# Designing a minibinder against a thiol:disulfide interchange protein

The chemical problem at this site on a thiol:disulfide interchange protein from Pseudomonadota was its mixed character. Charged side chains, greasy patches and exposed backbone lay close together, so a binder had to cover nonpolar surface without stranding polar groups. All structures and binding effects described here came from computation, not measurement.

Target sequence: MRFLIIFIFLTTNVIANDLSEIKNVVIHKEPKLYDNVIFLDKKDKRINLNEFNGNLILLNFWATWCEPCKEEMPSLDRLQINKDLSNLKIFLINISKESINKIDSFFDDLNIKNLEPYFDAPTTLAKTFGLRGVPTSILIDKDGNEFARIIGSIDFDDENFIGWLKAYN

Starting minibinder, 73 residues: MTFEERLKKFKSELKYYYKKNGGYIQAKFNGFAFPFFGEDDDFDEFDEAFEDITEDEFEIELKALQAFIKENQ

Co-folded model of the target and the binder:
């Protein structure tokens, strides 16, 4: 009886944050800090990521030629307006030198309503974050530390993922 | 094999398939695409991209390459 009670208490905390069904999430043992993370909006305005300290941040690196990026993006659009993640800010960062018209058509075809395109041009953040492919999503906590990354596509409607992410909201 | 030996083998296989397929590899499993790492035979930028790869990242990316190879046998 006593050991079972102690065991249940410990396992419920572990089980509540279990992502074992989503194999392509890497949770860092130690948070990673990056200085001077800068990208561009559609108007070539420089955005410094530290302007968003205090938010839960998801940086999604993508391109229009990337079919798995296209497949997951509608779920990212829905995630941005999830009421349980009111502190979440998603940045869709294009890694190619693609035209604004091509990107606008891509967003229209997918009916993206809640997200804006951003740009890593010239390609700097791909080297900063050590990106080897797309899609890659970088998760940054309210203190500006990367605590996890997602290598490849997932369904961002997944209830276990959302439940885990809420702890960082 | 050690992690370093496995990584070296993986990098060699990735370079081979990259050149064979015109600089683009996309696996259907895990939905991960490897972008072009350079315009010519200079792979210095390629090696830089792997300097800080973790074992957890490596296992995911290895599975993506293995899936691509299997899909294109």
């Amino acid at each position: 009886m006593r050991f079972l009670i102690i065991f249940i208490f410990l396992t419920t905390n572990v089980i509540a944050n279990d992502l074992s069904e989503i194999k392509n999430v890497v949770i860092h043992k130690e948070p990673k800090l990056y200085d001077n993370v800068i990208f561009l909006d559609k108007k070539d305005k420089r955005i410094n990521l530290n302007e968003f300290n205090g938010n839960l941040i998801l940086l999604n690196f993508w391109a229009t030629w990337c079919e798995p990026c296209k497949e997951e993006m509608p779920s990212l659009d829905r995630l941005q307006i999830n009421k349980d993640l009111s502190n979440l800010k998603i940045f869709l960062i294009n890694i190619s030198k693609e035209s604004i018209n091509k990107i606008d058509s891509f967003f229209d075809d997918l009916n993206i309503k809640n997200l804006e395109p951003y740009f890593d041009a010239p390609t700097t953040l791909a080297k900063t974050f050590g990106l080897r492919g797309v899609p890659t999503s970088i998760l940054i906590d309210k203190d500006g530390n990367e605590f996890a990354r997602i290598i490849g596509s997932i369904d961002f409607d997944d209830e276990n993922f959302i439940g885990w992410l809420k702890a960082y909201n | 094999m050690t992690f370093e030996e496995r990584l070296k083998k993986f990098k060699s296989e990735l370079k081979y398939y990259y050149k064979k397929n015109g600089g683009y590899i996309q696996a259907k499993f895990n939905g991960f695409a490897f972008p072009f790492f350079g315009e010519d035979d200079d792979f210095d930028e390629f090696d830089e991209a792997f300097e800080d790869i973790t074992e957890d990242e490596f296992e995911i990316e290895l599975k993506a390459l293995q899936a691509f190879i299997k899909e294109n046998q």

In the starting model, the binder's second strand made backbone hydrogen bonds to the target's Val134 and Ser153, while its second and third helices gathered around the target's Arg132. A script chose the mutations, making each mutant from the running best.

## 1. Binder positions 49 and 61

With glutamine in place of Ala49 and aspartate in place of Glu61, the binder was predicted to grip the target worse. In the second helix, Ala49 had hydrogen-bonded through its backbone to the target's Arg132, whereas glutamine only grazed that loop. Asp61, in the third helix, kept the salt bridge to Arg132. The lost hydrogen bond may have mattered, though the shorter acid could also have contributed.

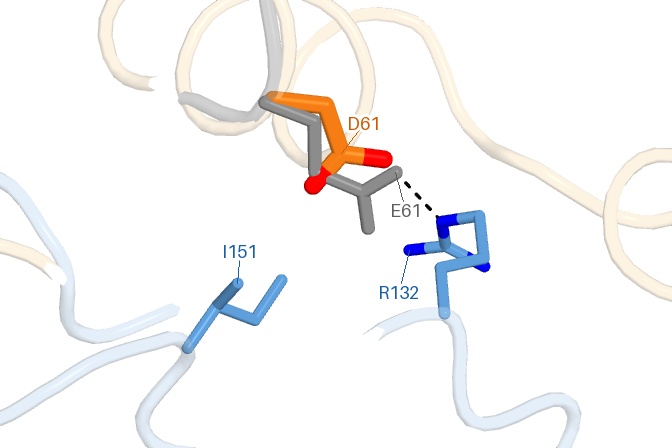
Aspartate in place of Glu61 near the target's Arg132 and Ile151, with the old side chain gray, the new one orange and target residues blue. Each close-up shows one of several predicted models, with close polar atoms joined by dashes; the text follows the consensus of the predictions, so the two can differ.

## 2. Binder positions 24 and 26

Judged against the running best, the mutant with lysine in place of Tyr24 and proline in place of Gln26 had a looser predicted hold. These first-strand positions lost their packing on the target's Trp65 and Pro68, respectively. The binder shifted, gaining a backbone hydrogen bond to the target's Glu67 but losing Gly31's bond to the target's Ser153. Proline, which lacks a backbone NH, may have distorted the strand.

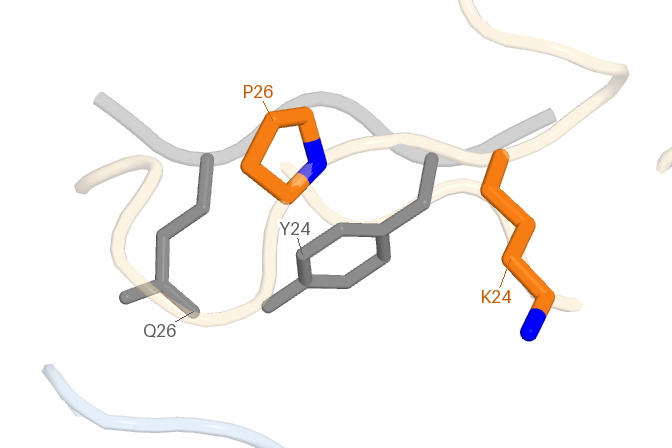
Lysine in place of Tyr24 and proline in place of Gln26, with the old binder laid onto the new pose.

## 3. Binder positions 60 and 61

Following leucine in place of Ile60 and phenylalanine in place of Glu61, the target was expected to be bound far worse. No reliable binding arrangement emerged. Ile60 had rested on the target's Asn24 and Ile151, and Glu61 had paired with its Arg132. Phenylalanine could not supply that negative charge, a plausible cause of the drop.

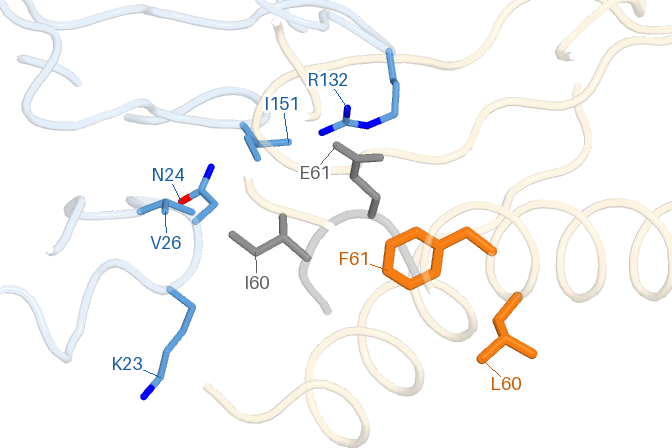
Leucine in place of Ile60 and phenylalanine in place of Glu61, overlaid on the earlier pose near the target's Asn24, Arg132 and Ile151.

## 4. Binder positions 48 and 57

For leucine in place of Glu48 and aspartate in place of Glu57, the computed verdict was a severely impaired binder, with no dependable pose. Glu48 had only brushed the target's Lys127, but Glu57, in the third helix, had formed salt bridges with the target's Arg132 and Arg149. Aspartate, one carbon shorter, perhaps could not reach both.

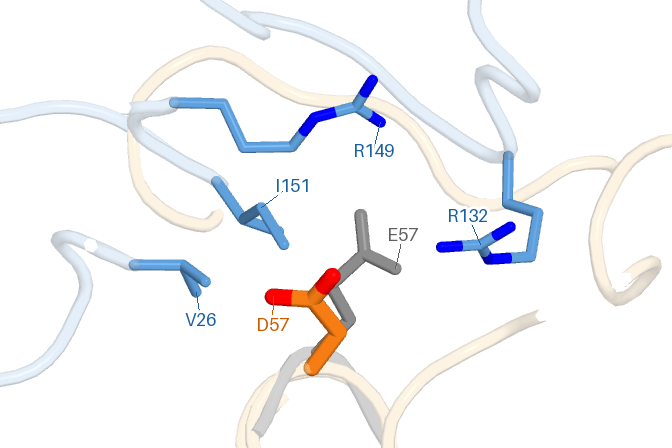
Aspartate in place of Glu57, overlaid on the earlier pose near the target's Arg132, Arg149 and Ile151.

## 5. Binder positions 26 and 35

Carrying proline in place of Gln26 and aspartate in place of Pro35, the binder formed a far weaker predicted interaction. It shifted, and neither new residue kept a steady contact. Pro35, in the second strand, had lain against the target's Trp65, Arg132 and Gly133. A carboxylate probably suited that partly greasy spot poorly, although Pro26 was also suspect.

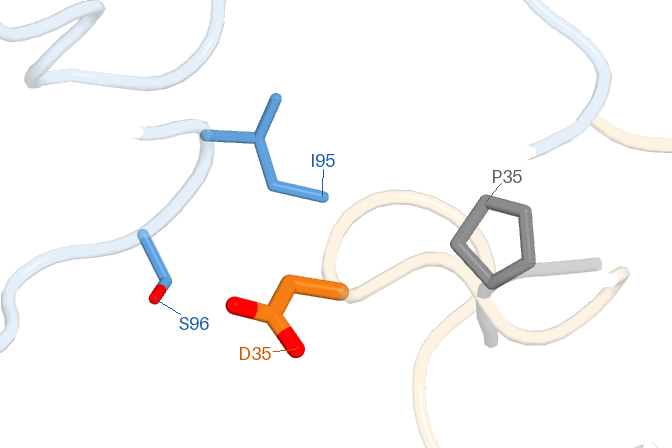
Aspartate in place of Pro35 near the target's Ile95 and Ser96, with the old binder laid onto the new pose.

## 6. Binder positions 34 and 60

With isoleucine in place of Phe34 and valine in place of Ile60, the modelled grip was about the same. Position 34 only skimmed the target's Arg132 and Gly133 either way. Valine preserved the packing on the target's Asn24 and Ile151, suggesting that a smaller branched hydrocarbon sufficed. Neither mutation was kept.

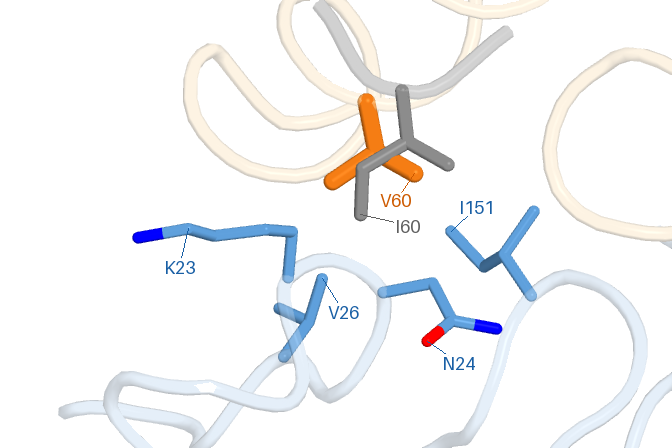
Valine in place of Ile60 near the target's Asn24, Val26 and Ile151.

## 7. Binder positions 32 and 54

Against the running best, the mutant with alanine in place of Phe32 and isoleucine in place of Thr54 had a much looser predicted hold and no trustworthy pose. Thr54, in a loop, had made no lasting contact. Phe32, in the second strand, had covered the target's Gly133, Val134, Ile151 and Gly152. Glycines leave room for a ring to lie close, and a methyl group probably left that space unfilled.

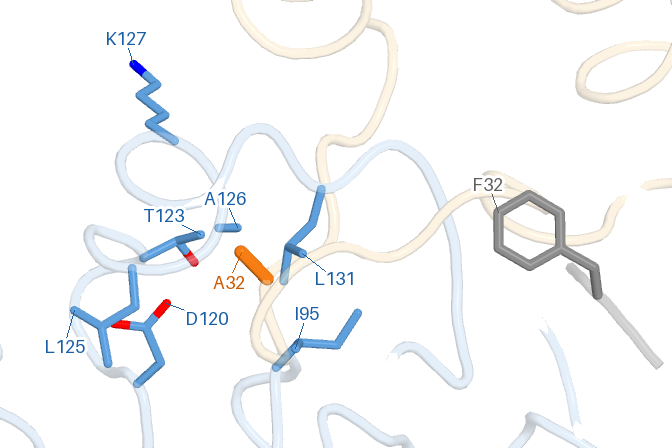
Alanine in place of Phe32, overlaid on the earlier pose, with the target's Ile95, Thr123, Ala126 and Leu131 drawn.

## 8. Binder positions 53 and 57

After phenylalanine in place of Ile53 and aspartate in place of Glu57, the target was predicted to be bound far worse, and the docking was uncertain. Ile53, in a loop, had leaned on the target's Arg132. A ring might have crowded that arginine, but this repeat loss with Asp57 again suggested that the acid's reach mattered.

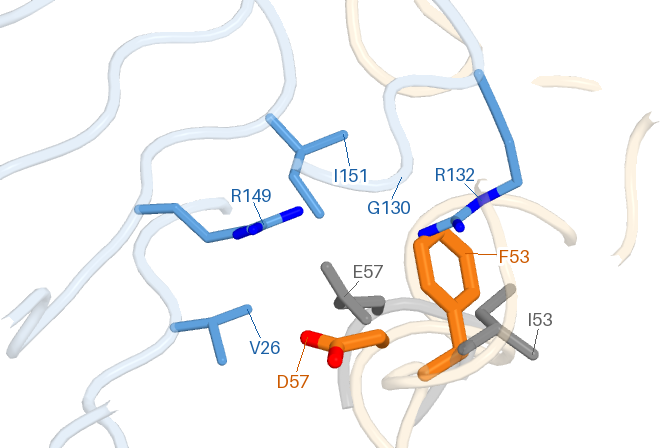
Phenylalanine in place of Ile53 and aspartate in place of Glu57, overlaid on the earlier pose near the target's Arg132 and Arg149.

## 9. Binder positions 30 and 61

For aspartate in place of Asn30 and lysine in place of Glu61, the predicted verdict was a badly impaired binder, without a credible pose. Asn30's loop had bonded to the target's Ser153 through backbone atoms, which aspartate shares. Lysine, however, put a positive charge where an acid had met the target's Arg132, making repulsion the likelier explanation.

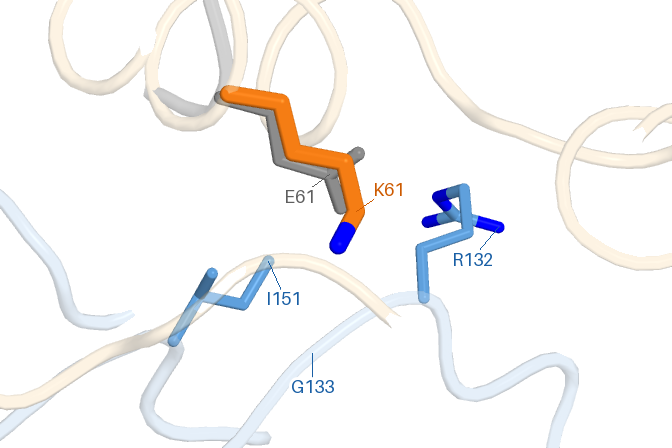
Lysine in place of Glu61, overlaid on the earlier pose near the target's Arg132 and Ile151.

## 10. Binder positions 24 and 32

Carrying lysine in place of Tyr24 and tyrosine in place of Phe32, the binder formed a stronger predicted interaction and became the running best. Lys24 gave up the packing on the target's Trp65. Tyr32 retained phenylalanine's contacts and added a hydrogen bond to the backbone of the target's Gly133. The new hydroxyl plausibly explained the gain, though it was not tested alone.

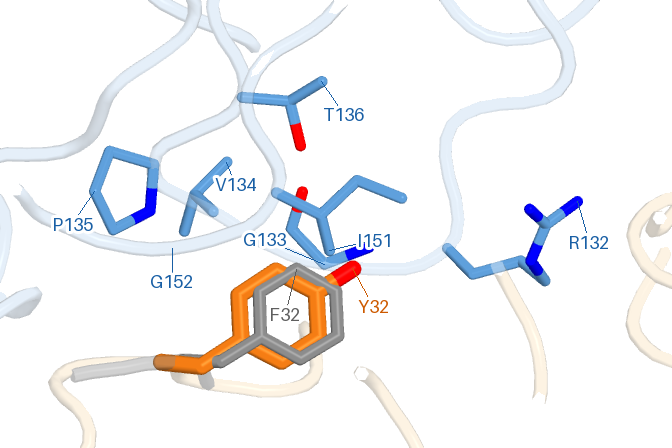
Tyrosine in place of Phe32 near the target's Gly133, Val134, Ile151 and Gly152.

## 11. Binder positions 37 and 50

With isoleucine in place of Phe37 and tyrosine in place of Phe50, the binder was predicted to grip far worse and could not be placed reliably. Phe50, in the second helix, had packed on the target's Arg132, while Phe37, in a loop, had scarcely reached it. These contacts did not clearly explain so large a loss.

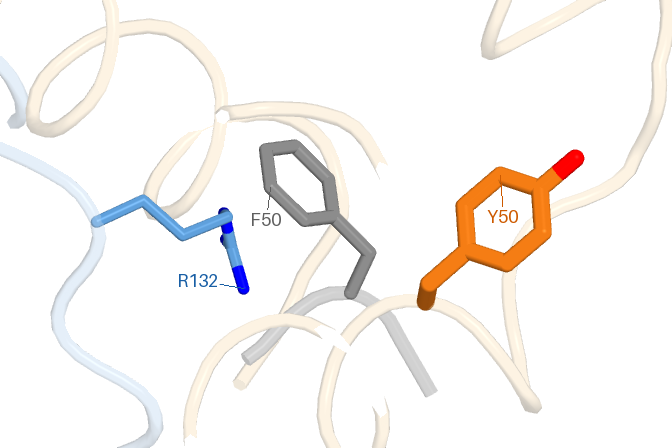
Tyrosine in place of Phe50, overlaid on the earlier pose beside the target's Arg132.

## 12. Binder positions 26 and 65

Compared with the running best, the mutant with threonine in place of Gln26 and phenylalanine in place of Leu65 had a predicted hold neither firmer nor looser. Gln26 had by now been hydrogen-bonding to the backbone of the target's Trp65 and Glu67. Threonine packed on the target's Pro68 instead, perhaps an even trade. Binder position 65 made no steady contact either way, and neither mutation was retained.

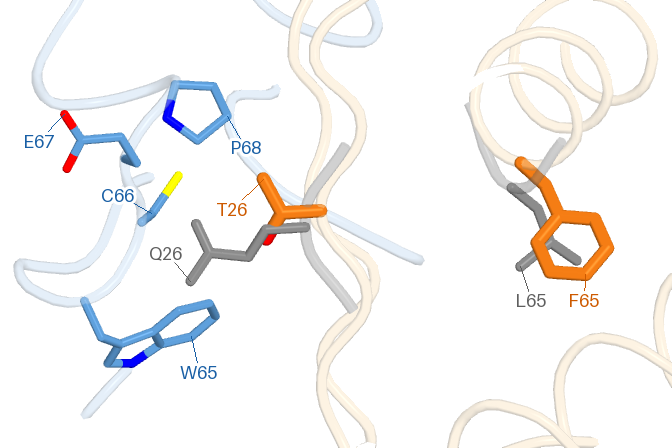
Threonine in place of Gln26 and phenylalanine in place of Leu65, with the target's Trp65, Glu67 and Pro68 drawn.

## 13. Binder positions 60 and 61

Following valine in place of Ile60 and arginine in place of Glu61, the target was expected to be bound much worse, with no convincing pose. Val60 had been tolerated in mutant 6, so suspicion fell on Arg61, which replaced a salt bridge to the target's Arg132 with a like charge.

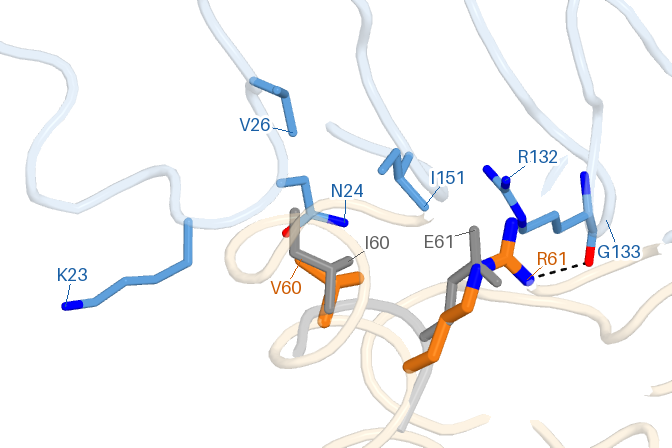
Valine in place of Ile60 and arginine in place of Glu61 near the target's Asn24, Arg132 and Ile151.

## 14. Binder positions 18 and 32

For aspartate in place of Tyr18 and methionine in place of Tyr32, the computed verdict was a greatly impaired binder. Methionine still touched the target's Gly133 and Ile151 but lost the hydrogen bond and the packing on its Val134 and Gly152. A flexible chain apparently substituted poorly for the ring. Position 18, in the first helix, had no steady target contact, though aspartate might have unsettled the fold.

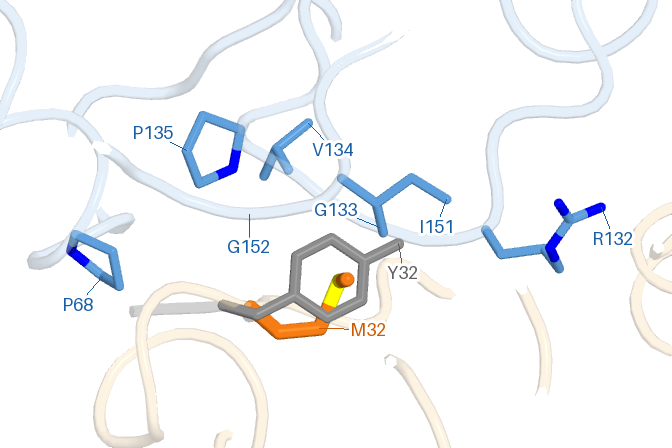
Methionine in place of Tyr32 near the target's Gly133, Val134, Ile151 and Gly152.

## 15. Binder positions 32 and 57

Carrying tryptophan in place of Tyr32 and glutamine in place of Glu57, the binder formed a much weaker predicted interaction, with no well-defined pose. Tryptophan may have been too bulky for tyrosine's place by the target's Gly133. Glutamine had glutamate's length but no charge for the target's Arg132 and Arg149. Either could have been responsible.

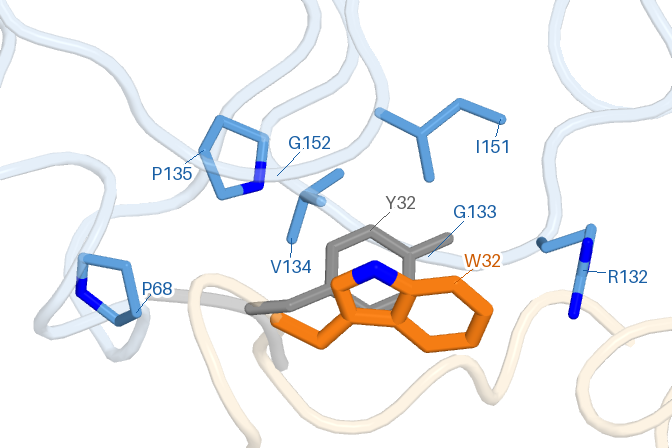
Tryptophan in place of Tyr32 near the target's Gly133, Val134 and Ile151.

## 16. Binder positions 35 and 56

With valine in place of Pro35 and glutamate in place of Asp56, the binder was predicted to grip better, and both were carried forward. Valine kept proline's packing on the target's Trp65, Ile95 and Gly133 and added a backbone hydrogen bond to its Arg132, probably using the NH that proline lacked. Glu56 still rested on the target's Val26, and the binder's Phe37 gained contact with the target's Ala126.

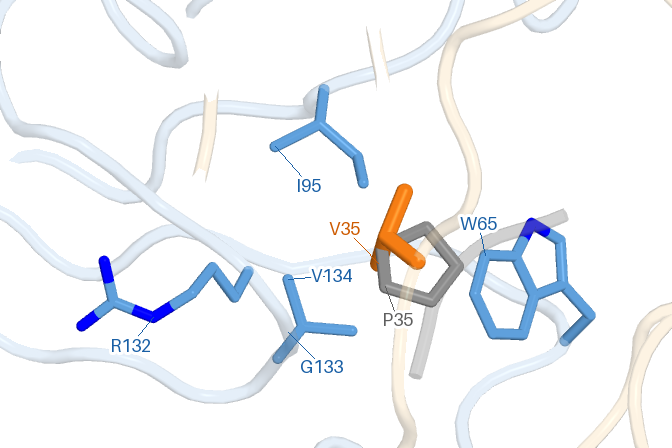
Valine in place of Pro35 near the target's Trp65, Ile95, Arg132 and Gly133.

## 17. Binder positions 18 and 30

Judged against the running best, the mutant with leucine in place of Tyr18 and aspartate in place of Asn30 had a firmer predicted hold, and both were kept. Neither new residue steadily touched the target, so any benefit was presumably indirect. The binder's Gln26 and Ala33 gained packing on the target's Trp65, and its Lys28 on the target's Glu67, while its Glu48 lost a salt bridge to the target's Lys127.

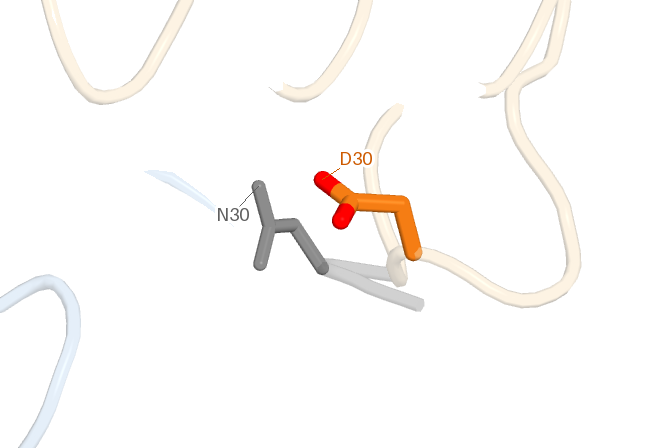
Aspartate in place of Asn30, with no target residue close enough to draw.

## What this target wanted

Mutant 17 was the best overall, carrying Leu18, Lys24, Asp30, Tyr32, Val35 and Glu56. It was predicted to bind far better than the start, with a confidently modelled interface.

Final sequence: MTFEERLKKFKSELKYYLKKNGGKIQAKFDGYAFVFFGEDDDFDEFDEAFEDITEEEFEIELKALQAFIKENQ

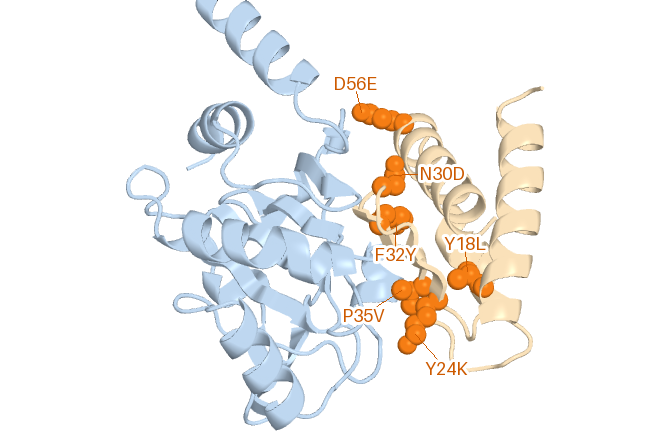
The final complex, with the target pale blue, the binder pale orange and side chains differing from the start as orange spheres.

Mutations came in pairs, so preferences at single positions remained inferences. The predictions favored a binder strand whose backbone, at positions 31, 33 and 35, bonded to the target's Ser153, Val134 and Arg132. Along it, they favored tyrosine at 32, for flat packing plus a hydrogen bond, and valine at 35, for a greasy side chain with a free backbone NH.

They also favored the binder's Glu57 and Glu61 as long acids facing the target's Arg132, with Glu57 also reaching its Arg149. The binder's Ala49, Phe50 and Ile53 packed around that same Arg132, its Phe37 covered the patch around the target's Ala126, and isoleucine or valine at 60 suited the target's Ile151.

The modelled results argued against shortening or neutralizing either acid, and especially against a positive charge at binder position 61. They also disfavored proline at 26, aspartate at 35, and alanine, methionine or tryptophan at 32.